The target was the PepSY domain-containing protein of Falseniella ignava, possibly a single domain of it: MTSFAEKYQIMPVAKAIARFQKLYPEAKLTKIQLEYEGPFLKYDLEGMDASTKYTIDLNAQTGETLKSSDRPLKEKEVARRDSYALNINNLLPLEEITQTALDAVPVDHPIQWELDRKRERTYWKVEVVNQQGGELYEAKVDAQEGTLLEMKLKH

The starting binder was a nanobody, numbered here sequentially along its chain: QVQLQESGGGLEQAGDSLRLSCAASGLTYPVLAMGWFRQAPGKEREFVAYIFVLYGDTYYTNSVKGRFTISRDNAKNTVYLQMNSLKPEDTAVYYCARVVLRRKGGTPRLKIYWGQGTQVTVSS

Modelled complex:
Amino acid sequence: MTSFAEKYQIMPVAKAIARFQKLYPEAKLTKIQLEYEGPFLKYDLEGMDASTKYTIDLNAQTGETLKSSDRPLKEKEVARRDSYALNINNLLPLEEITQTALDAVPVDHPIQWELDRKRERTYWKVEVVNQQGGELYEAKVDAQEGTLLEMKLKH
Amino acid sequence: QVQLQESGGGLEQAGDSLRLSCAASGLTYPVLAMGWFRQAPGKEREFVAYIFVLYGDTYYTNSVKGRFTISRDNAKNTVYLQMNSLKPEDTAVYYCARVVLRRKGGTPRLKIYWGQGTQVTVSS
């Protein structure tokens, strides 16, 4: 059985986070996503400081910066900035999260991971496609505890 | 406009080999996977073989493992199915497929493009 890390050979999420924090030390991360961008996997990281939203895209296999940008915060974002901040403390390795998602569905091709937050819980949404490529499943896995929270078939 | 063109079907004897080809044009979204399905008379369309673009993983339905091989030529945007040791139960219309991943606003959506099909008939 091929593990996620062997199959895709990507840099760890922690390294992508560290890269973002080095570039934007005053910003709090508000989006962390790994996604298939054909033919490679891409990290998409966003964060906010007091006035500015920062975005960086990285090739997940090579570490190459594909895109970076910034813009002023919108008024709504200024008011709600702290509520968007992700809890990135003590995240489990993505390999463990991915295996939990793969164990919950009858398929084995993950194509997207998005770190998300709802109330006090931080979790990964993992999108997994079946072997025939016609069905997309979403698994929600607690990012610190590693427990399966939800699994559903998507359209 | 997306067009998938199968070729290579025909009438064969059991034990013979046949190679199917499927060329694609007009694809504008990233291709996630490509492959072959088949439909025998009176049966539902069934999965035959699939190849995923990232790292080239291949998958086969049990009845064709060891006999059929899927491959691709990226320069020609073409996927192949090498069909060895043909059996009468392989008789079907074979369809090629492309699964594309469309993202709008970060939300993934799958779309499958199908070819018109090519008849493979295997006599005993």

All structures and binding effects below were predicted from computer-generated interfaces, and none was measured.

The first mutant carried Y59F in CDR2, and the prediction was reduced binding relative to its parent, the best design so far. The binder's Y59 had hydrogen-bonded to target D108 and H109 and packed against both, as well as Q131. Phenylalanine keeps the ring and removes only the hydroxyl, yet the mutant could not be placed reliably on the target. That suggested the hydroxyl helped anchor the loop, and the substitution was dropped.

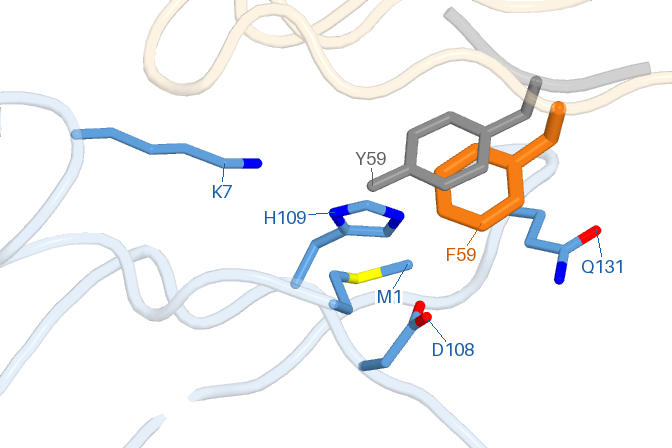
Y59F near target D108, H109 and Q131, with the old side chain in gray, the new one in orange and target residues in blue. Only one of the repeated predictions is pictured each time, with dashes for its possible hydrogen bonds; the text goes by what most predictions agree on, which may be fewer bonds.

After F52S+P108S, the binder was predicted to hold the target more loosely than the parent did. F52 in CDR2 had rested against target H109, V129 and Q131, and P108 in CDR3 against target E127. Serine offers much less nonpolar surface than either residue and lacks proline's rigidity. With no dependable pose and both substitutions made together, the loss could not be assigned to either, and neither was kept.

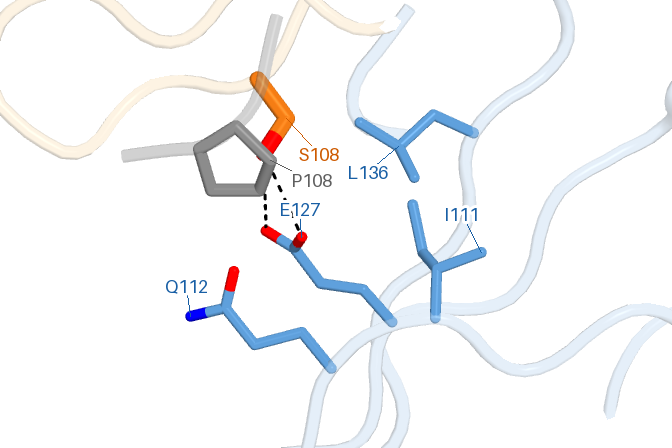
P108S with target I111, Q112, E127 and L136.

The binder bearing Y50I in CDR2 was predicted to outperform the parent. Y50 had packed against target Q131 and Q132, whereas isoleucine touched only Q132 in this model. The added contacts lay elsewhere, as binder P30 met target E37 and binder V53 met target P39. Removing the bulky ring may have let the neighboring loops settle more closely onto the target. This mutant became the parent.

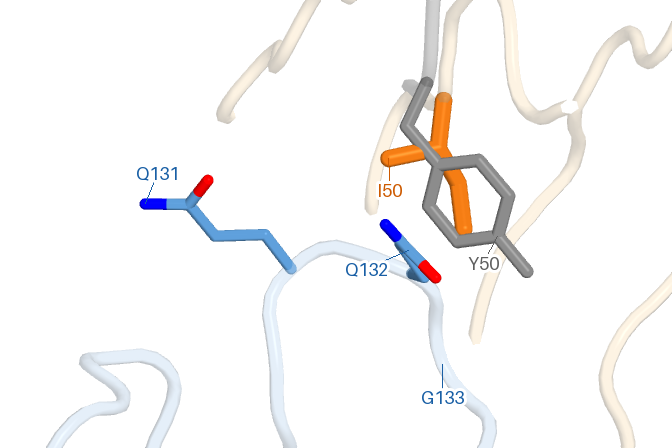
Y50I beside target Q131, Q132 and G133.

Next came I50Y+Y59N, for which the predicted effect was weaker binding. The restored Y50 hydrogen-bonded to the backbone of target Q132 and packed on Q132 and G133. N59, however, only grazed target Q131 and gave up tyrosine's hydrogen bond to target D108, probably because asparagine is too short. Binder P30 also lost target E37, and binder F52 lost Q131, while F37 and L110 of the binder gained some packing. Either substitution could have done the damage, and the parent kept I50 and Y59.

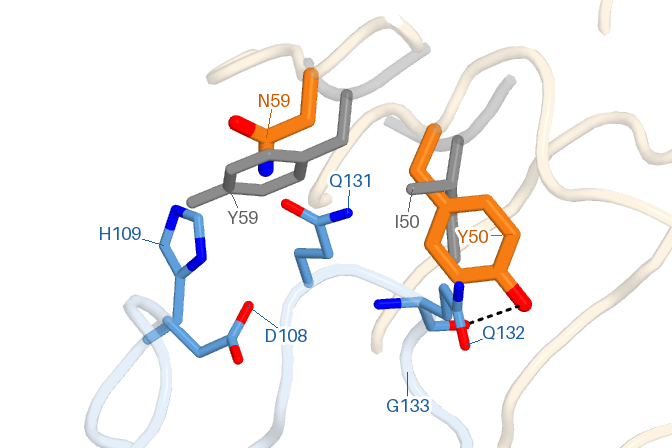
I50Y+Y59N with target D108, H109, Q131, Q132 and G133.

After F52W, the binder was expected to grip the target more tightly than the parent. Tryptophan preserved phenylalanine's packing against target H109, V129 and Q131 and added a hydrogen bond to the Q131 backbone. Its indole combines a broad aromatic face with an NH donor, which seemed to suit a partly nonpolar patch bordered by exposed backbone. Binder P30 also gained contact with target Y36, although binder L110 left target G134. W52 was carried forward alongside I50.

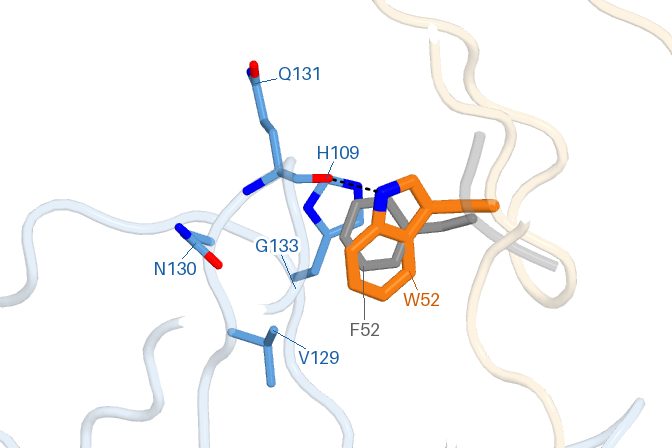
F52W among target H109, V129, N130, Q131 and G133.

The mutant bearing R109S in CDR3 underperformed the parent in the prediction. Binder R109 had made no lasting contact with the target, and serine merely brushed target H155, so the site itself explained little. Elsewhere, binder L101 lost target Y36, and binder R103 lost its packing on target E35 and its hydrogen bond to the Y36 backbone. R103 gained a salt bridge to target E127, and binder L110 found new packing, but this apparent shift of the loop did not seem to compensate. R109 stayed.

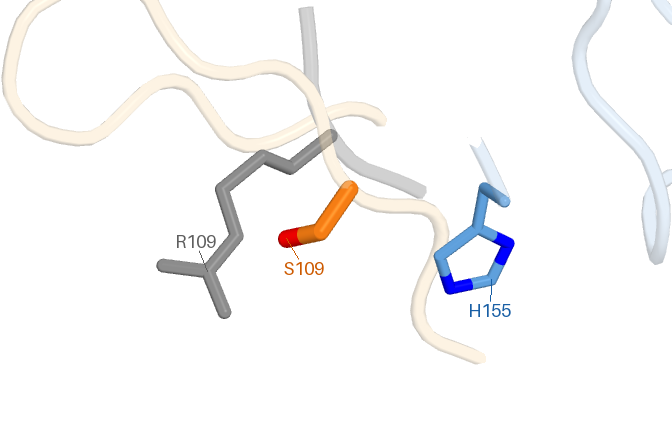
R109S near target H155.

For R103Y+L110T, both in CDR3, the predicted call was enhanced binding. R103 had formed a salt bridge with target E35 and hydrogen bonds to Q112 and the Y36 backbone; tyrosine instead hydrogen-bonded to target Q33 and E35. At binder position 110, leucine's packing against target V129 gave way to a hydrogen bond between threonine and the target's G133 backbone. Binder T107, P108 and R109 all gained contact with target K154, while binder L101 lost target I111. The pair may have reseated the loop against the target's C-terminal end, though neither substitution could be credited alone. Both entered the parent.

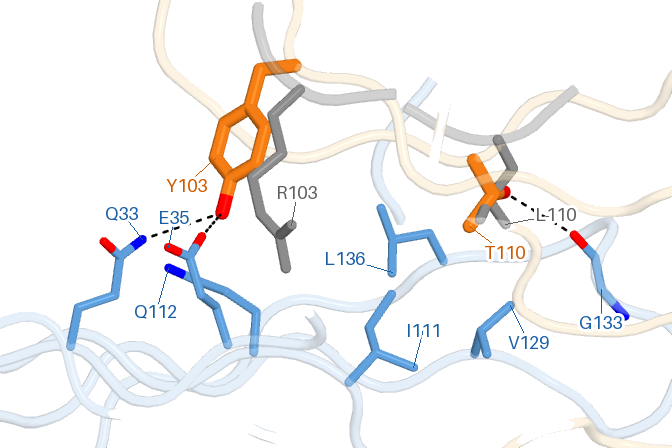
R103Y+L110T with target Q33, E35, Q112, V129 and G133.

After R109S on this new parent, the binder was predicted to hold on about as tightly as before. Binder R109 now packed against target K154 and hydrogen-bonded to the H155 backbone, but it also put a positive charge beside that lysine. Serine removed both the packing and the like-charge pairing, and it hydrogen-bonded to target H155, as did binder T110. Gains and losses plausibly canceled, and the parent was retained. The same substitution could evidently fare differently once the surrounding loop had changed.

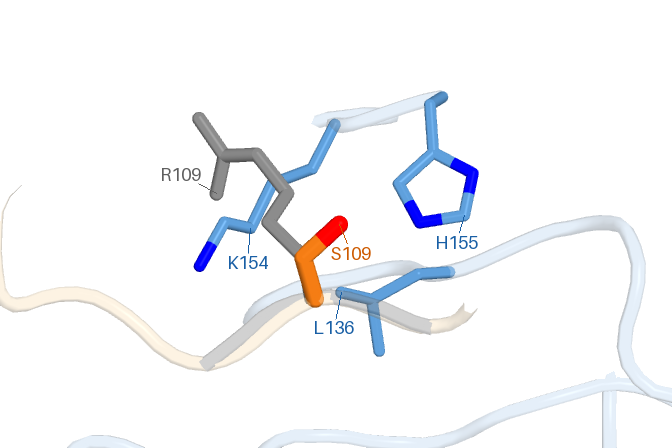
R109S with target L136, K154 and H155.

The binder bearing T107S in CDR3 performed like the parent in the modelling. Threonine and serine both carry a hydroxyl, and both hydrogen-bonded to target K154, so threonine's methyl group appeared dispensable. A new contact between binder I112 and target G133 brought no evident benefit, and T107 was kept.

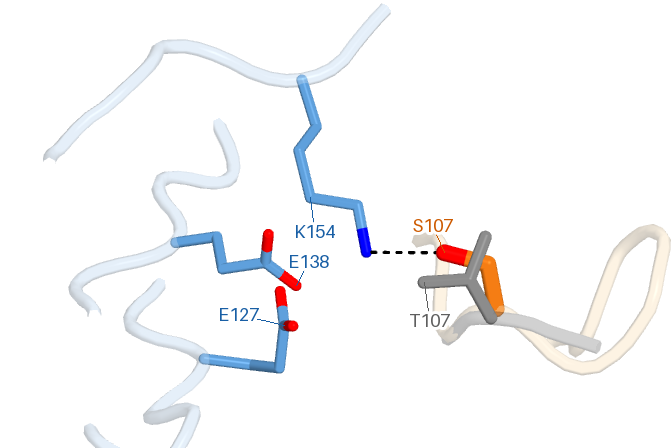
T107S near target E127, E138 and K154.

With Y103R+R109I, the prediction was essentially unchanged binding. Arginine at binder position 103 traded tyrosine's hydrogen bonds to target Q33 and E35 for a salt bridge with E35 and a hydrogen bond to Q112. Binder I109 gave up contact with target K154, including the like-charge pairing, and packed against H155, to which binder T110 now hydrogen-bonded. Both sites seemed to have more than one workable arrangement, although opposing effects could not be excluded. The parent stood.

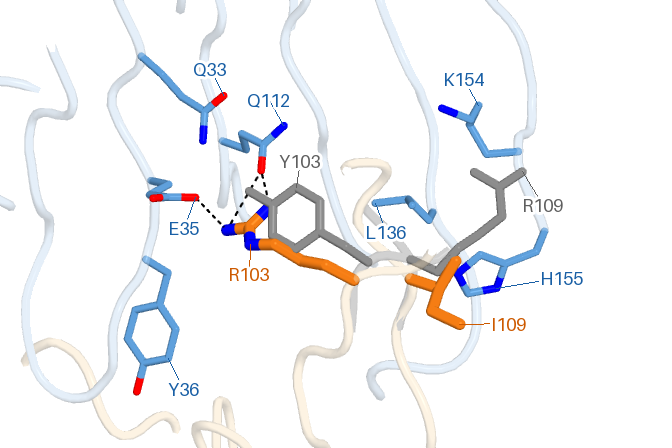
Y103R+R109I with target Q33, E35, Q112, K154 and H155.

After V31S+T107V, the modelled hold on the target was looser than the parent's. The backbone of V31 in CDR1 had hydrogen-bonded to target Y36, whereas S31 only skimmed target G38. Valine at binder position 107 resembles threonine in shape but has no hydroxyl, and the hydrogen bond to target K154 disappeared. Binder P30, V53 and R109 also lost their packing on target Y36, P39 and K154, respectively. Contacts had thinned around both sites, so either substitution might have been responsible, and both were discarded.

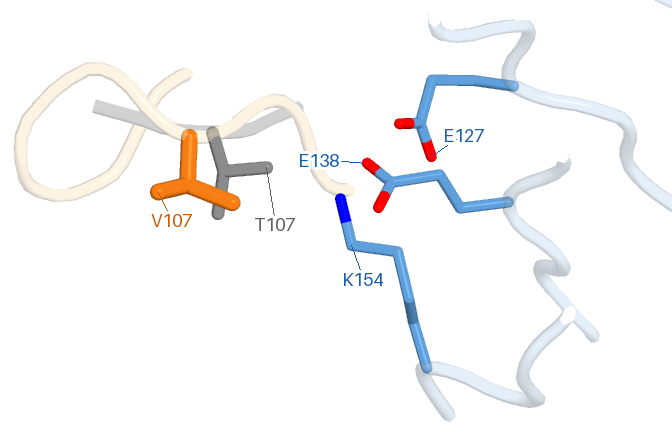
T107V with target E127, E138 and K154.

The binder bearing Y59L was predicted to fall far short of the parent. Leucine still packed against target Q131 but lost tyrosine's packing and hydrogen bond with target H109. Farther away, the backbone hydrogen bond from binder V31 to target Y36 also vanished. Together with the phenylalanine and asparagine mutants, this suggested that the site needed a ring tipped with a hydroxyl, providing both reach and polarity. Y59 remained.

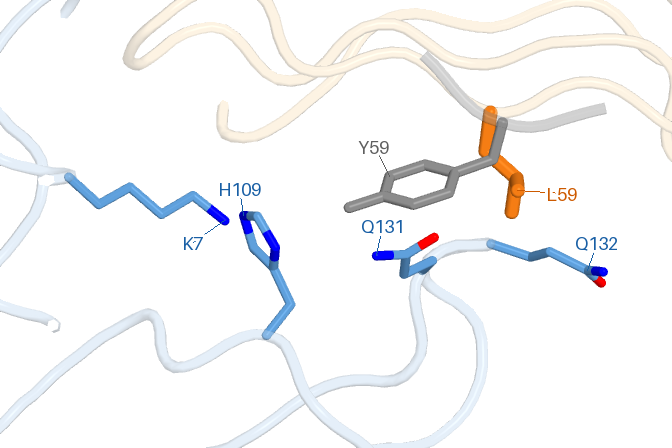
Y59L near target K7, H109, Q131 and Q132.

For the reversion W52F, the predicted call was greatly reduced binding. Phenylalanine kept contact with target H109 and Q131 but no longer reached V129 and could not form the hydrogen bond to the Q131 backbone. Binder P30 lost target Y36, while binder L101 regained target I111. This single substitution reinforced the inference that the indole's size and NH donor were valuable, and W52 was retained.

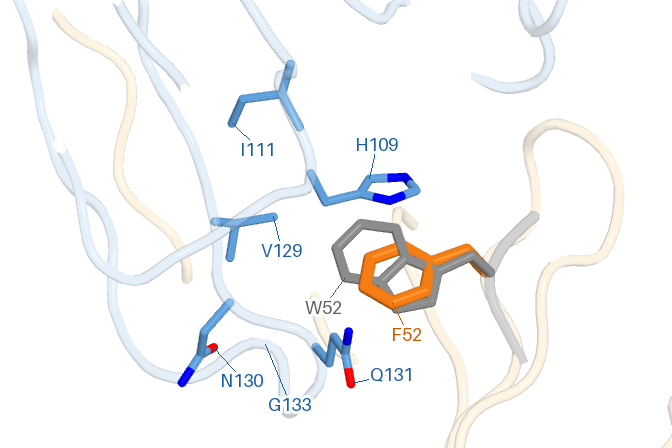
W52F among target H109, I111, V129 and Q131.

After Y29D+Y103R, the binder was expected to hold the target about as firmly as the parent. Neither tyrosine nor aspartate at CDR1 position 29 made a persistent target contact. Binder R103 replaced tyrosine's hydrogen bonds with a salt bridge to target E35 and hydrogen bonds to Q112 and the Y36 backbone. Binder T110 gained packing on target V129, but binder T107 and R109 lost contacts with target K154. Arginine again looked like a reasonable alternative to tyrosine, though it offered no reason to change the parent.

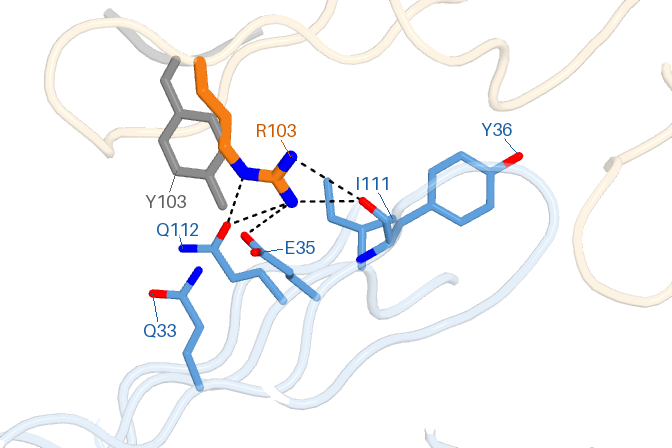
Y103R with target Q33, E35, Y36 and Q112.

The mutant bearing W52T did far worse than the parent in the prediction. No trustworthy bound arrangement emerged, so its contacts could not be read. Threonine can donate a hydrogen bond, but it is probably too small to span target H109, V129 and Q131 as tryptophan had. Polarity alone did not appear to replace the aromatic surface, and the mutant was set aside.

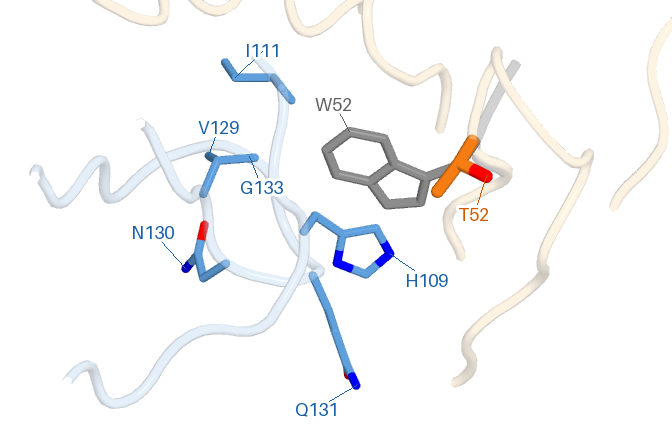
W52T, laid onto the parent's pose, with target H109, V129 and Q131.

The next substitution, I50V, had little predicted effect on binding. In the current parent, I50 packed against target Q131 and Q132, whereas the shorter valine made only glancing contact with Q131. That packing therefore seemed to contribute little, which fitted the idea that the benefit of Y50I had come from removing bulk. The parent kept isoleucine.

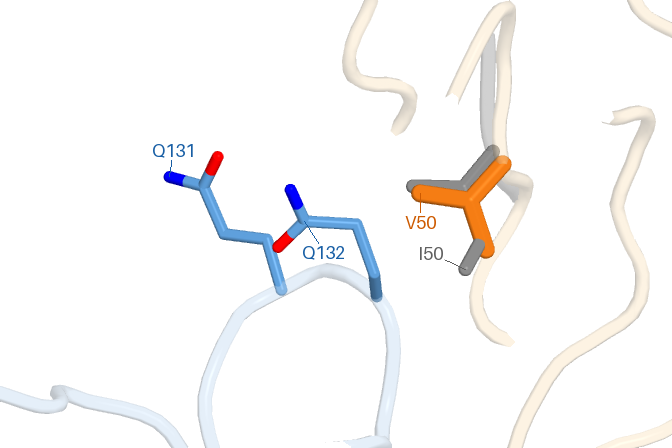
I50V beside target Q131 and Q132.

After L54K+P108F, the binder was predicted to hold on far more loosely than the parent, and its position on the target was uncertain. L54 in CDR2 had nestled among target Y8, Y36, F40 and L41, a hydrophobic cluster where a charged lysine would be costly to bury. Binder P108 had packed against target Q112 and E127 while its backbone hydrogen-bonded to K154, and phenylalanine could have crowded that site or altered the loop's shape. Either explanation was plausible, and neither substitution was adopted.

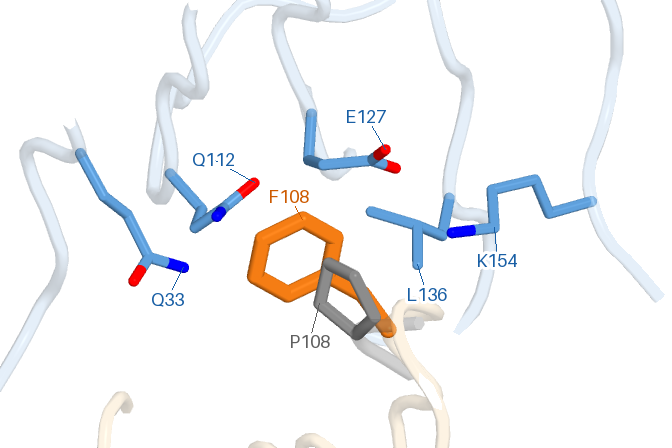
P108F, laid onto the parent's pose, with target Q112, E127 and K154.

The binder bearing K104S+R109S, both in CDR3, matched the parent in predicted binding. Binder position 104 had no stable target contact as either lysine or serine. S109 only brushed target L136 and H155, losing arginine's contacts along with its like-charge pairing with target K154. Binder T107 also lost its hydrogen bond to K154, while the backbone of binder T110 gained one to H155. These exchanges apparently balanced, and the parent was unchanged.

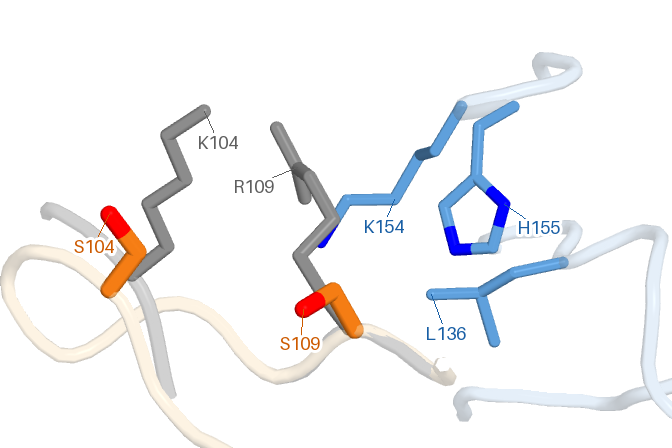
K104S+R109S with target L136, K154 and H155.

The best design overall carried Y50I+F52W+R103Y+L110T, had a confidently modelled interface and was predicted to bind far better than the starting nanobody. Its sequence was: QVQLQESGGGLEQAGDSLRLSCAASGLTYPVLAMGWFRQAPGKEREFVAIIWVLYGDTYYTNSVKGRFTISRDNAKNTVYLQMNSLKPEDTAVYYCARVVLRYKGGTPRTKIYWGQGTQVTVSS

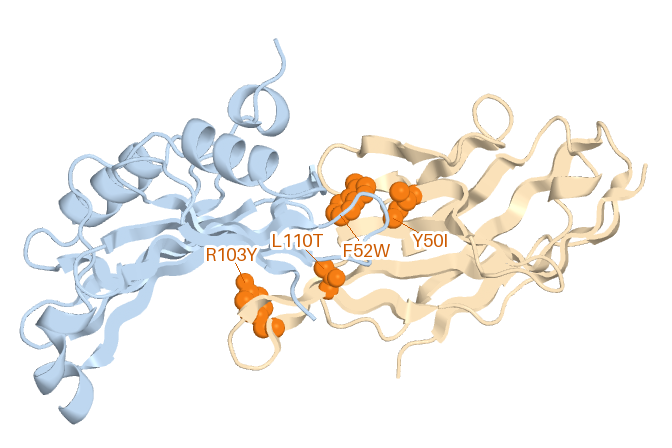
The final complex, with the target in pale blue, the binder in pale orange and side chains differing from the start as orange spheres.

Against this target, the predictions favored a binder anchored through CDR2. The clearest preferences were tryptophan at binder position 52, covering target H109 and V129 and hydrogen-bonding to the Q131 backbone, and tyrosine at 59, reaching H109 with its hydroxyl. Position 50 did best with a compact aliphatic residue, either isoleucine or valine. Binder L54 filled the hydrophobic cluster around target Y8 and Y36, and the V31 backbone bonded to Y36, although neither position was varied alone. The salt bridge from binder D57 to target K7 was present in both the starting and final designs but went untested.

In CDR3, the predictions favored Y103 and T110 as a pair, facing target E35 and the G133 backbone, with arginine apparently also acceptable at 103. A small hydroxyl-bearing residue at binder position 107 suited target K154, and proline was the safest choice at 108. Binder positions 29 and 104 appeared tolerant, as did 109 once Y103 and T110 had been introduced. The changes to avoid, by these predictions, were shrinking W52, replacing Y59 and, less certainly, putting a charge at 54 or disturbing V31 and P108.